Client: The target is a type II toxin-antitoxin system RelE/ParE family toxin from Caulobacterales.

Target sequence: MAPPQVVRSAMARRDLRGLYAWIVDDSGLERAEAVVARIEAALNRLARRPLMGRVRQDYVGHPRSFSVRPWLIVYDPLPDEAGIQVLRILDSRQDIAALMGKKS

Starting binder: MTKKEQFINVIKEFKKEKMAPLVREEFDGAQEVLENSDAFSDEDIAEGYLEYFKDEADADNNKFLRRFYDDAKIIFEQ

The two are predicted to dock like this:
Amino acid sequence: MAPPQVVRSAMARRDLRGLYAWIVDDSGLERAEAVVARIEAALNRLARRPLMGRVRQDYVGHPRSFSVRPWLIVYDPLPDEAGIQVLRILDSRQDIAALMGKKS
Amino acid sequence: MTKKEQFINVIKEFKKEKMAPLVREEFDGAQEVLENSDAFSDEDIAEGYLEYFKDEADADNNKFLRRFYDDAKIIFEQ
Repeated sequence: MAPPQVVRSAMARRDLRGLYAWIVDDSGLERAEAVVARIEAALNRLARRPLMGRVRQDYVGHPRSFSVRPWLIVYDPLPDEAGIQVLRILDSRQDIAALMGKKS
Repeated sequence: MTKKEQFINVIKEFKKEKMAPLVREEFDGAQEVLENSDAFSDEDIAEGYLEYFKDEADADNNKFLRRFYDDAKIIFEQ
């Protein structure tokens, strides 16, 4: 059996690097690595169960989302549930619907 | 009652209490997904959420989520 895939978009990679850098500045390297480890564990969990995140009809494209508080993973399942494509990794405390677009 | 249905019931019981908004969103998301999932895959998804809530409880030593995890894990110890 092939392992499930985690495909990271360019924006998702940038989001992760940015949050890592911010946490290093705010709280230090050890804290930043712990947060990234939590996020990576969640990405692997979603890759095994791509339908575990809720569908966000309020975001353009109707992607799925999954919380690793205070962070929100925005992603799409890959075809045939082979894994996920990570679209964004954002701070839940900001207006994500505005950032992702929404339908009225 | 299936294990998925029991897990949803524990979520509903804990949602009667006050909690931080982001924790409530985690419960709301879990409930929505579990209520809309296929019956055969439901137990696997519910076990995934149990592991997830354990991780969320550990992340900030959250006593509310720890209590939820302790109650919910019993469903899978049968």

Consultant: Every structure and binding outcome here is computed, not measured in an assay.

Client: The first design changes Y to V at position 52, in binder helix 3. The tyrosine rests against target R45 and F66 and hydrogen-bonds to the backbone of S67. Is the binder worse afterward?

Consultant: Yes, it is predicted to bind far worse, so the start remains our reference, the best design so far. No reliable bound arrangement emerges. Valine probably cannot replace the ring's packing, and it has no hydroxyl.

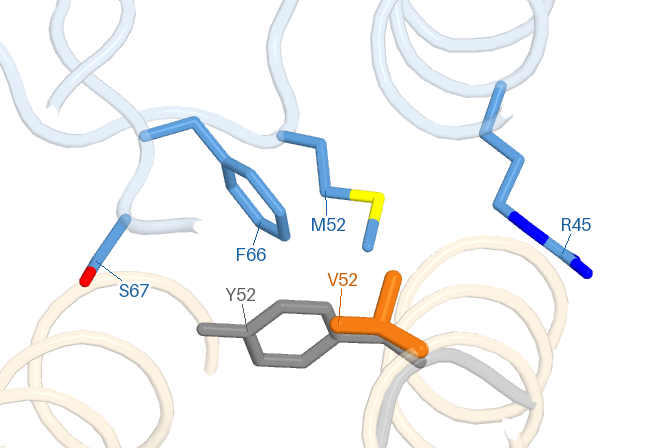
Y to V at position 52, with the old side chain gray, the new one orange, and target R45, M52, F66 and S67 blue. In every panel, a dashed line is a polar contact in that particular model; a bond that most other predictions lack is treated as absent in the text.

Client: What is expected from V to L at position 33, in helix 2, where valine touches target M52 and R54?

Consultant: Likely greatly impaired relative to the reference. The binder cannot be placed with confidence, which suggests that the longer leucine fits this spot poorly.

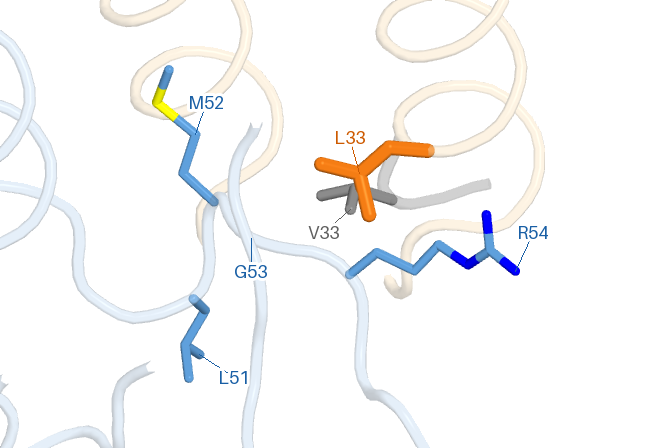
V to L at position 33, with target L51, M52, G53 and R54.

Client: Binder L22, in helix 2, lies against target R69 and P70. Would L to S at position 22 tighten or loosen the grip?

Consultant: Loosen it greatly, the predictions say. Serine hydrogen-bonds to target R69 but leaves P70, and several contacts shift elsewhere. The new bond apparently cannot replace leucine's nonpolar bulk.

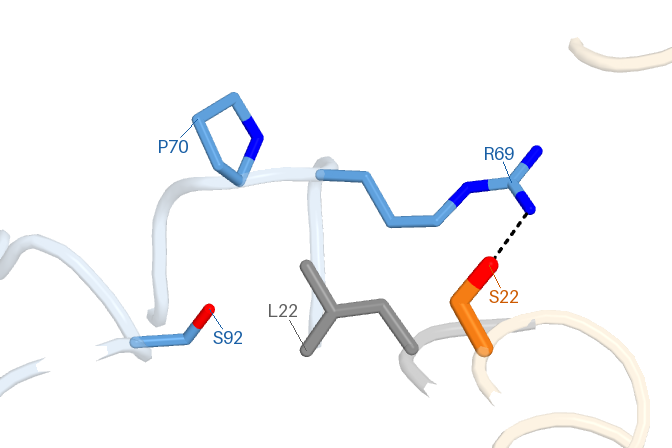
L to S at position 22, with target R69, P70 and S92.

Client: Binder D44, in helix 3, has a salt bridge and a backbone hydrogen bond to target R49. Is binding worse after D to E at position 44?

Consultant: No, predicted binding is about the same, and the reference stays. Glutamate only grazes target R49, so those bonds may contribute little.

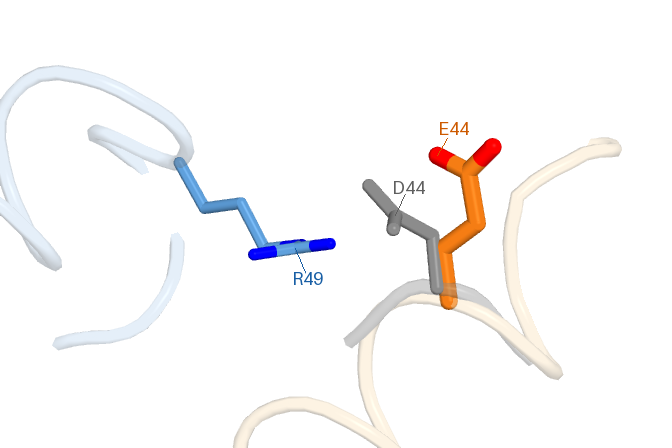
D to E at position 44, with target R49.

Client: What is the outlook for E to Q at position 26, in helix 2? The glutamate hydrogen-bonds to target S67 and forms a salt bridge with R69.

Consultant: Predicted binding improves, and this design becomes the reference. Glutamine touches both target residues and hydrogen-bonds to R69. A neutral amide may be cheaper to bury, especially as binder E56 and D60 already offer that arginine negative charge.

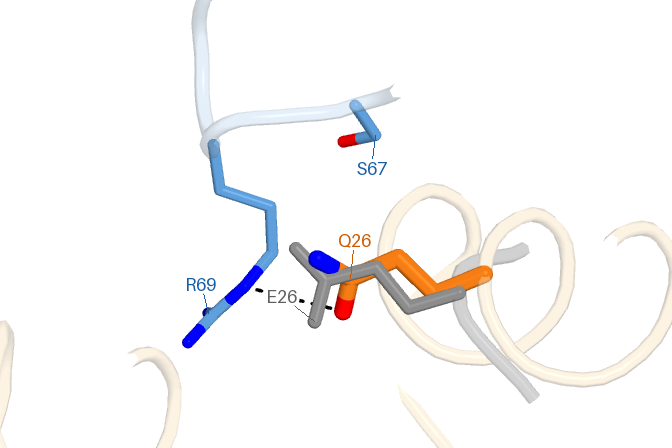
E to Q at position 26, with target S67 and R69.

Client: Would Q to V at position 26, replacing that amide beside target S67 and R69, tighten or loosen the grip?

Consultant: Neither, by prediction, so Q26 stays. Valine touches only target R69, while binder E32 gains contact with target R54. Compact packing may offset the lost hydrogen bond.

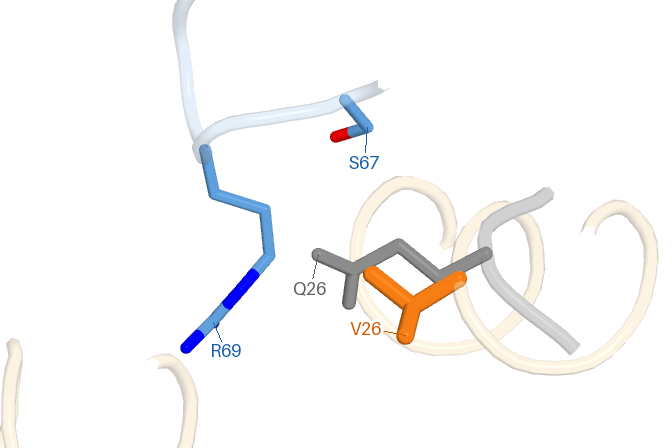
Q to V at position 26, with target S67 and R69.

Client: Binder Y49, in helix 3, touches target M52 and F66 and hydrogen-bonds to the M52 backbone. Is the binder worse after Y to F at position 49?

Consultant: No, it is predicted to bind better, and F49 joins Q26 in the reference. Phenylalanine keeps only the packing against target M52, so the contacts do not explain the gain. Perhaps burying the hydroxyl costs more than its bond returns.

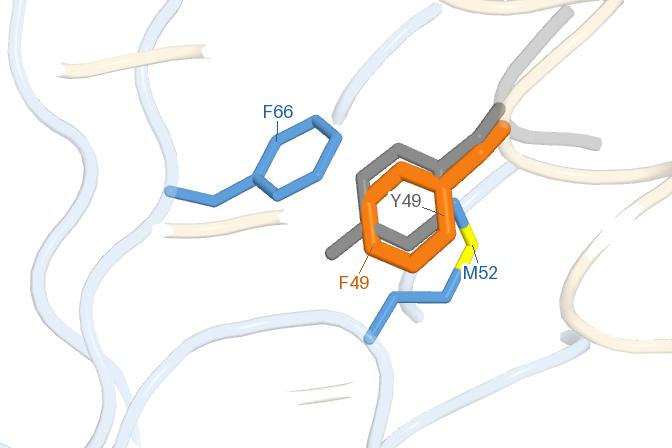
Y to F at position 49, with target M52 and F66.

Client: What should I expect from G to S at position 29, in helix 2, where glycine hardly reaches target R54?

Consultant: Likely comparable to the reference, which keeps glycine. Serine rests against target R54, and binder E25 gains a salt bridge to it, with no evident net benefit.

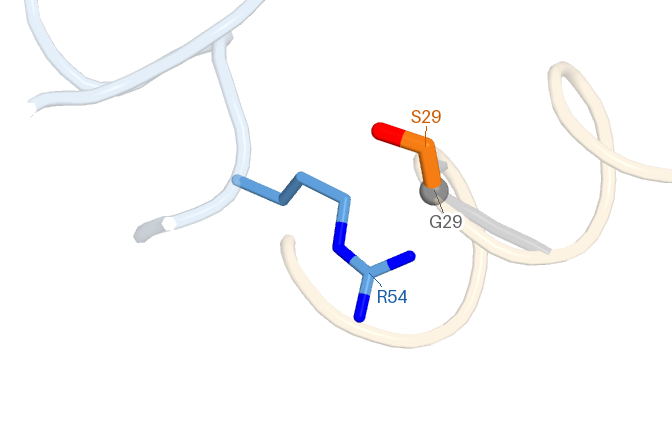
G to S at position 29, with target R54.

Client: In this reference, binder Q26 touches and hydrogen-bonds to target R69. Would Q to W at position 26 tighten or loosen the hold?

Consultant: Loosen it sharply, by prediction. Tryptophan contacts target S67 and R69, bonding to S67. Although contacts appear elsewhere, binder E56 loses its salt bridge and a hydrogen bond to target R69. The bulky ring probably disturbs that network.

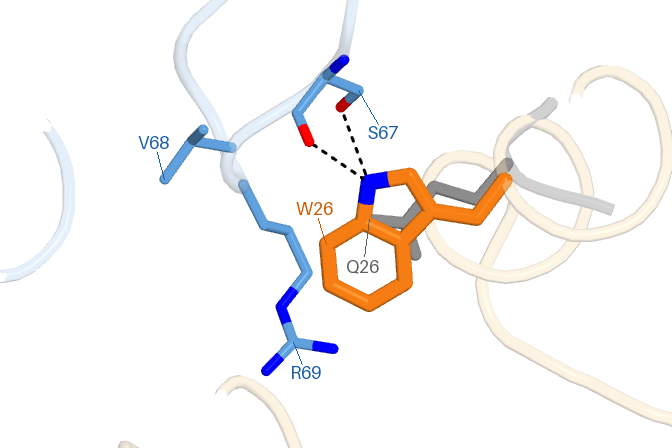
Q to W at position 26, with target S67, V68 and R69.

Client: Binder E51, in helix 3, just brushes target R45. Is binding worse after E to Y at position 51?

Consultant: No, it is computed to be about the same, and the reference stands. Some contacts form elsewhere, but tyrosine also only skims target R45, suggesting a peripheral position.

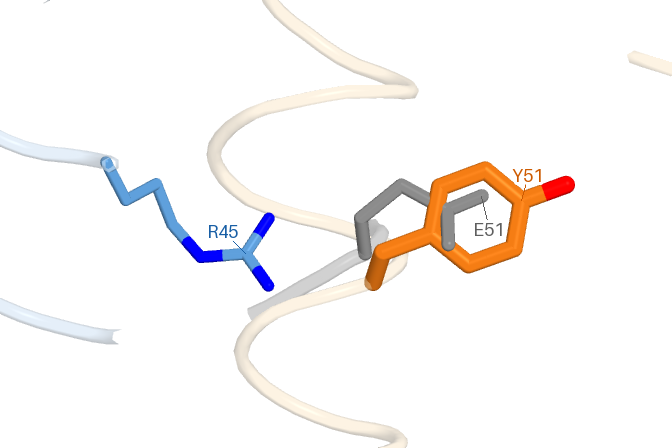
E to Y at position 51, with target R45.

Client: Binder L22 now touches target R69, P70 and S92. What is the forecast for L to V at position 22?

Consultant: Likely severely impaired relative to the reference. Valine reaches only target R69, and binder Y52 loses contact with target R45. Being nonpolar seems insufficient without leucine's length.

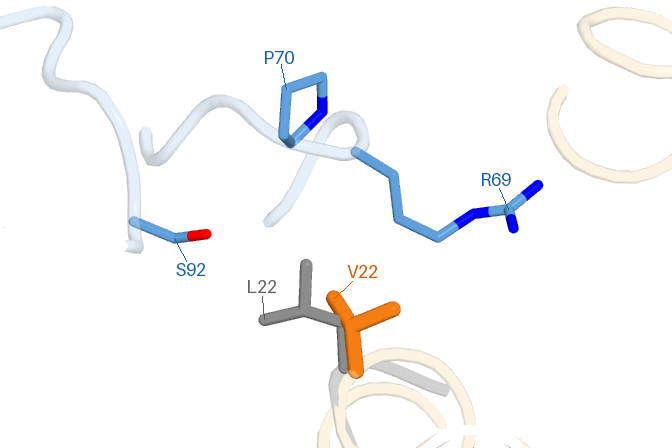
L to V at position 22, with target R69, P70 and S92.

Client: Would L to A at position 22, against those same target residues, tighten or loosen the grip?

Consultant: The modelled grip is much looser. Alanine keeps target R69 but misses P70 and S92. Like serine and valine, it is probably too short.

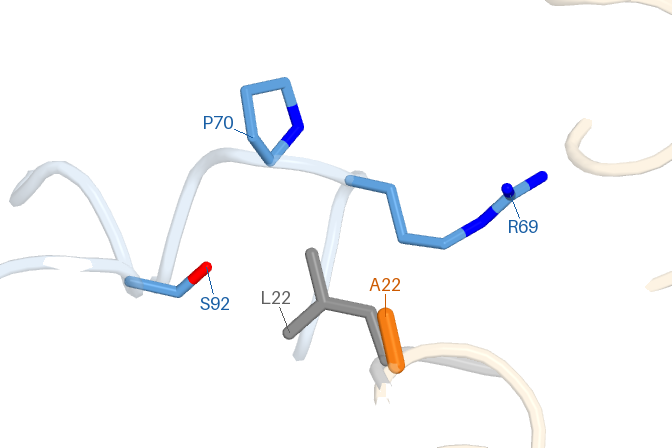
L to A at position 22, with target R69, P70 and S92.

Client: Binder A59, in helix 3, sits against target R38. Does A to K at position 59 make a worse binder?

Consultant: Yes, it is predicted to bind worse. Lysine lies against target R38 and R69, and repulsion between positive charges is the likely cost.

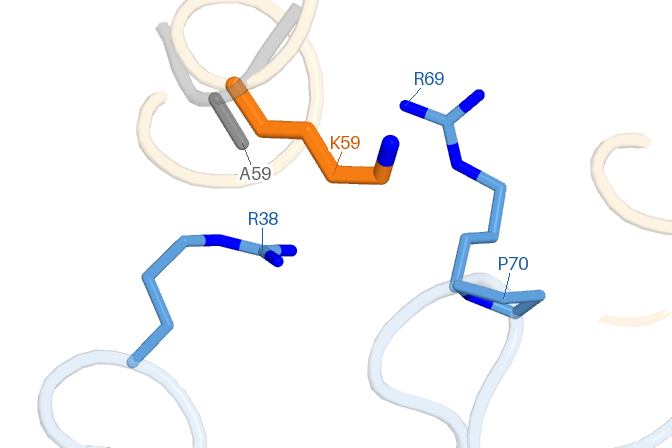
A to K at position 59, with target R38, R69 and P70.

Client: What is expected of L to Q at position 65, in helix 4, where leucine scarcely meets target R69?

Consultant: Likely improved, and Q65 is carried into the reference. Glutamine hydrogen-bonds to target R69, plausibly a better partner for its charged tip. Binder F40 also gains contact with target L51 and M52, and binder E47 forms a salt bridge with target R49, which may help.

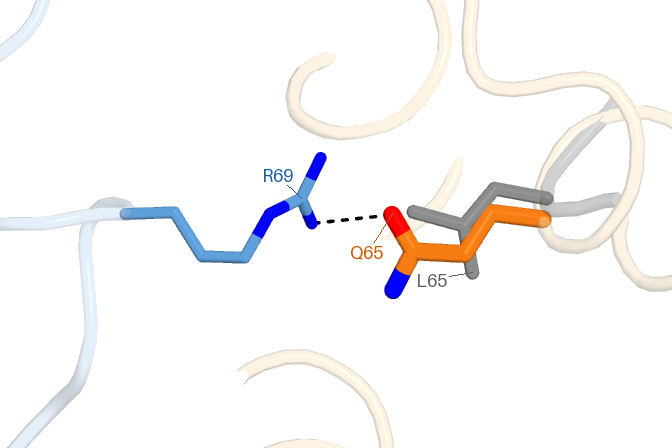
L to Q at position 65, with target R69.

Client: Binder Q26 now hydrogen-bonds to both target S67 and R69. Would Q to D at position 26 tighten or loosen the hold?

Consultant: Loosen it greatly, according to the predictions. Aspartate bonds to target S67 and forms a salt bridge with R69, but binder L22, E32 and E56 each lose a contact. As with glutamate, burying a charge may be costly, and the shorter reach may strain the fit.

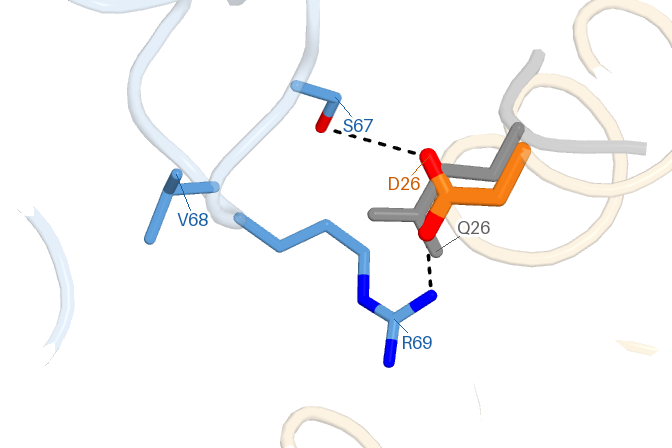
Q to D at position 26, with target S67, V68 and R69.

Client: Binder F40, in a loop, leans on target L51 and M52. Is binding worse after F to Y at position 40?

Consultant: Yes, predicted binding is worse, so F40 stays. Tyrosine trades that packing for hydrogen bonds to the backbone of both residues. This patch seems to prefer a plain nonpolar ring.

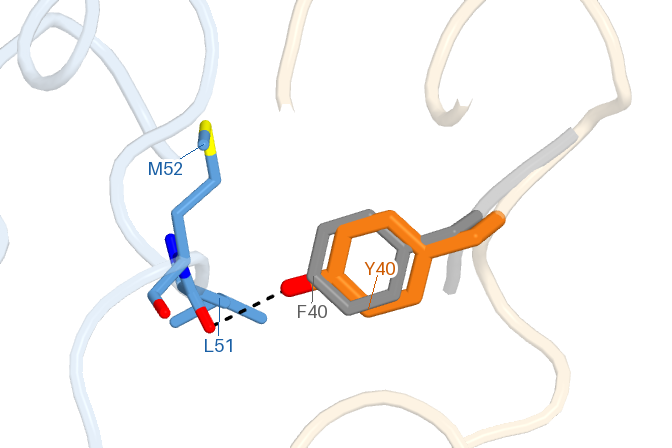
F to Y at position 40, with target L51 and M52.

Client: Which design is best overall?

Consultant: The one combining E to Q at position 26, Y to F at position 49 and L to Q at position 65. It is predicted to bind far better than the start, with a confidently modelled interface.

Final binder: MTKKEQFINVIKEFKKEKMAPLVREQFDGAQEVLENSDAFSDEDIAEGFLEYFKDEADADNNKFQRRFYDDAKIIFEQ

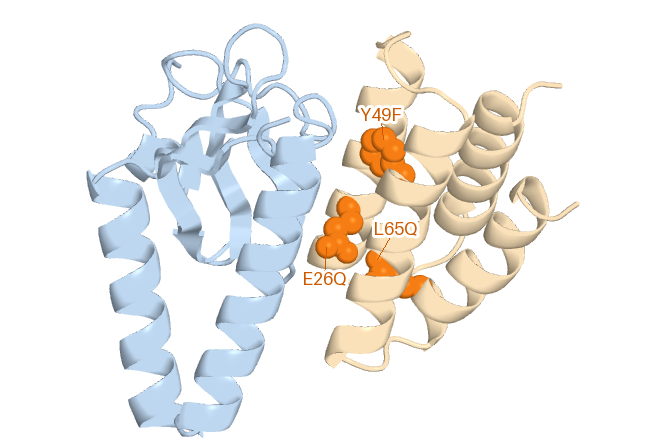
The final complex, with the target pale blue, the binder pale orange and the side chains that differ from the start as orange spheres.

Client: So what does this target want from a binder?

Consultant: The predictions favor closely fitted packing. Binder L22 spans target R69, P70 and S92, binder V33 meets target M52 and R54, and binder Y52 lies against target R45 and F66. Near target M52, they prefer phenylalanine to tyrosine at binder positions 40 and 49.

Around target R69, they favor neutral glutamines at binder positions 26 and 65, with valine tolerated at 26. Binder D55, E56 and D60 pair with target arginines, though no mutation tests their worth. Positions 29, 44 and 51 each tolerate the one substitution tried.

They argue against shrinking binder residues 22 or 52, lengthening 33, placing an acid or a bulky ring at 26, and adding positive charge at 59. Even on this arginine-rich surface, an extra salt bridge or hydrogen bond does not guarantee better predicted binding.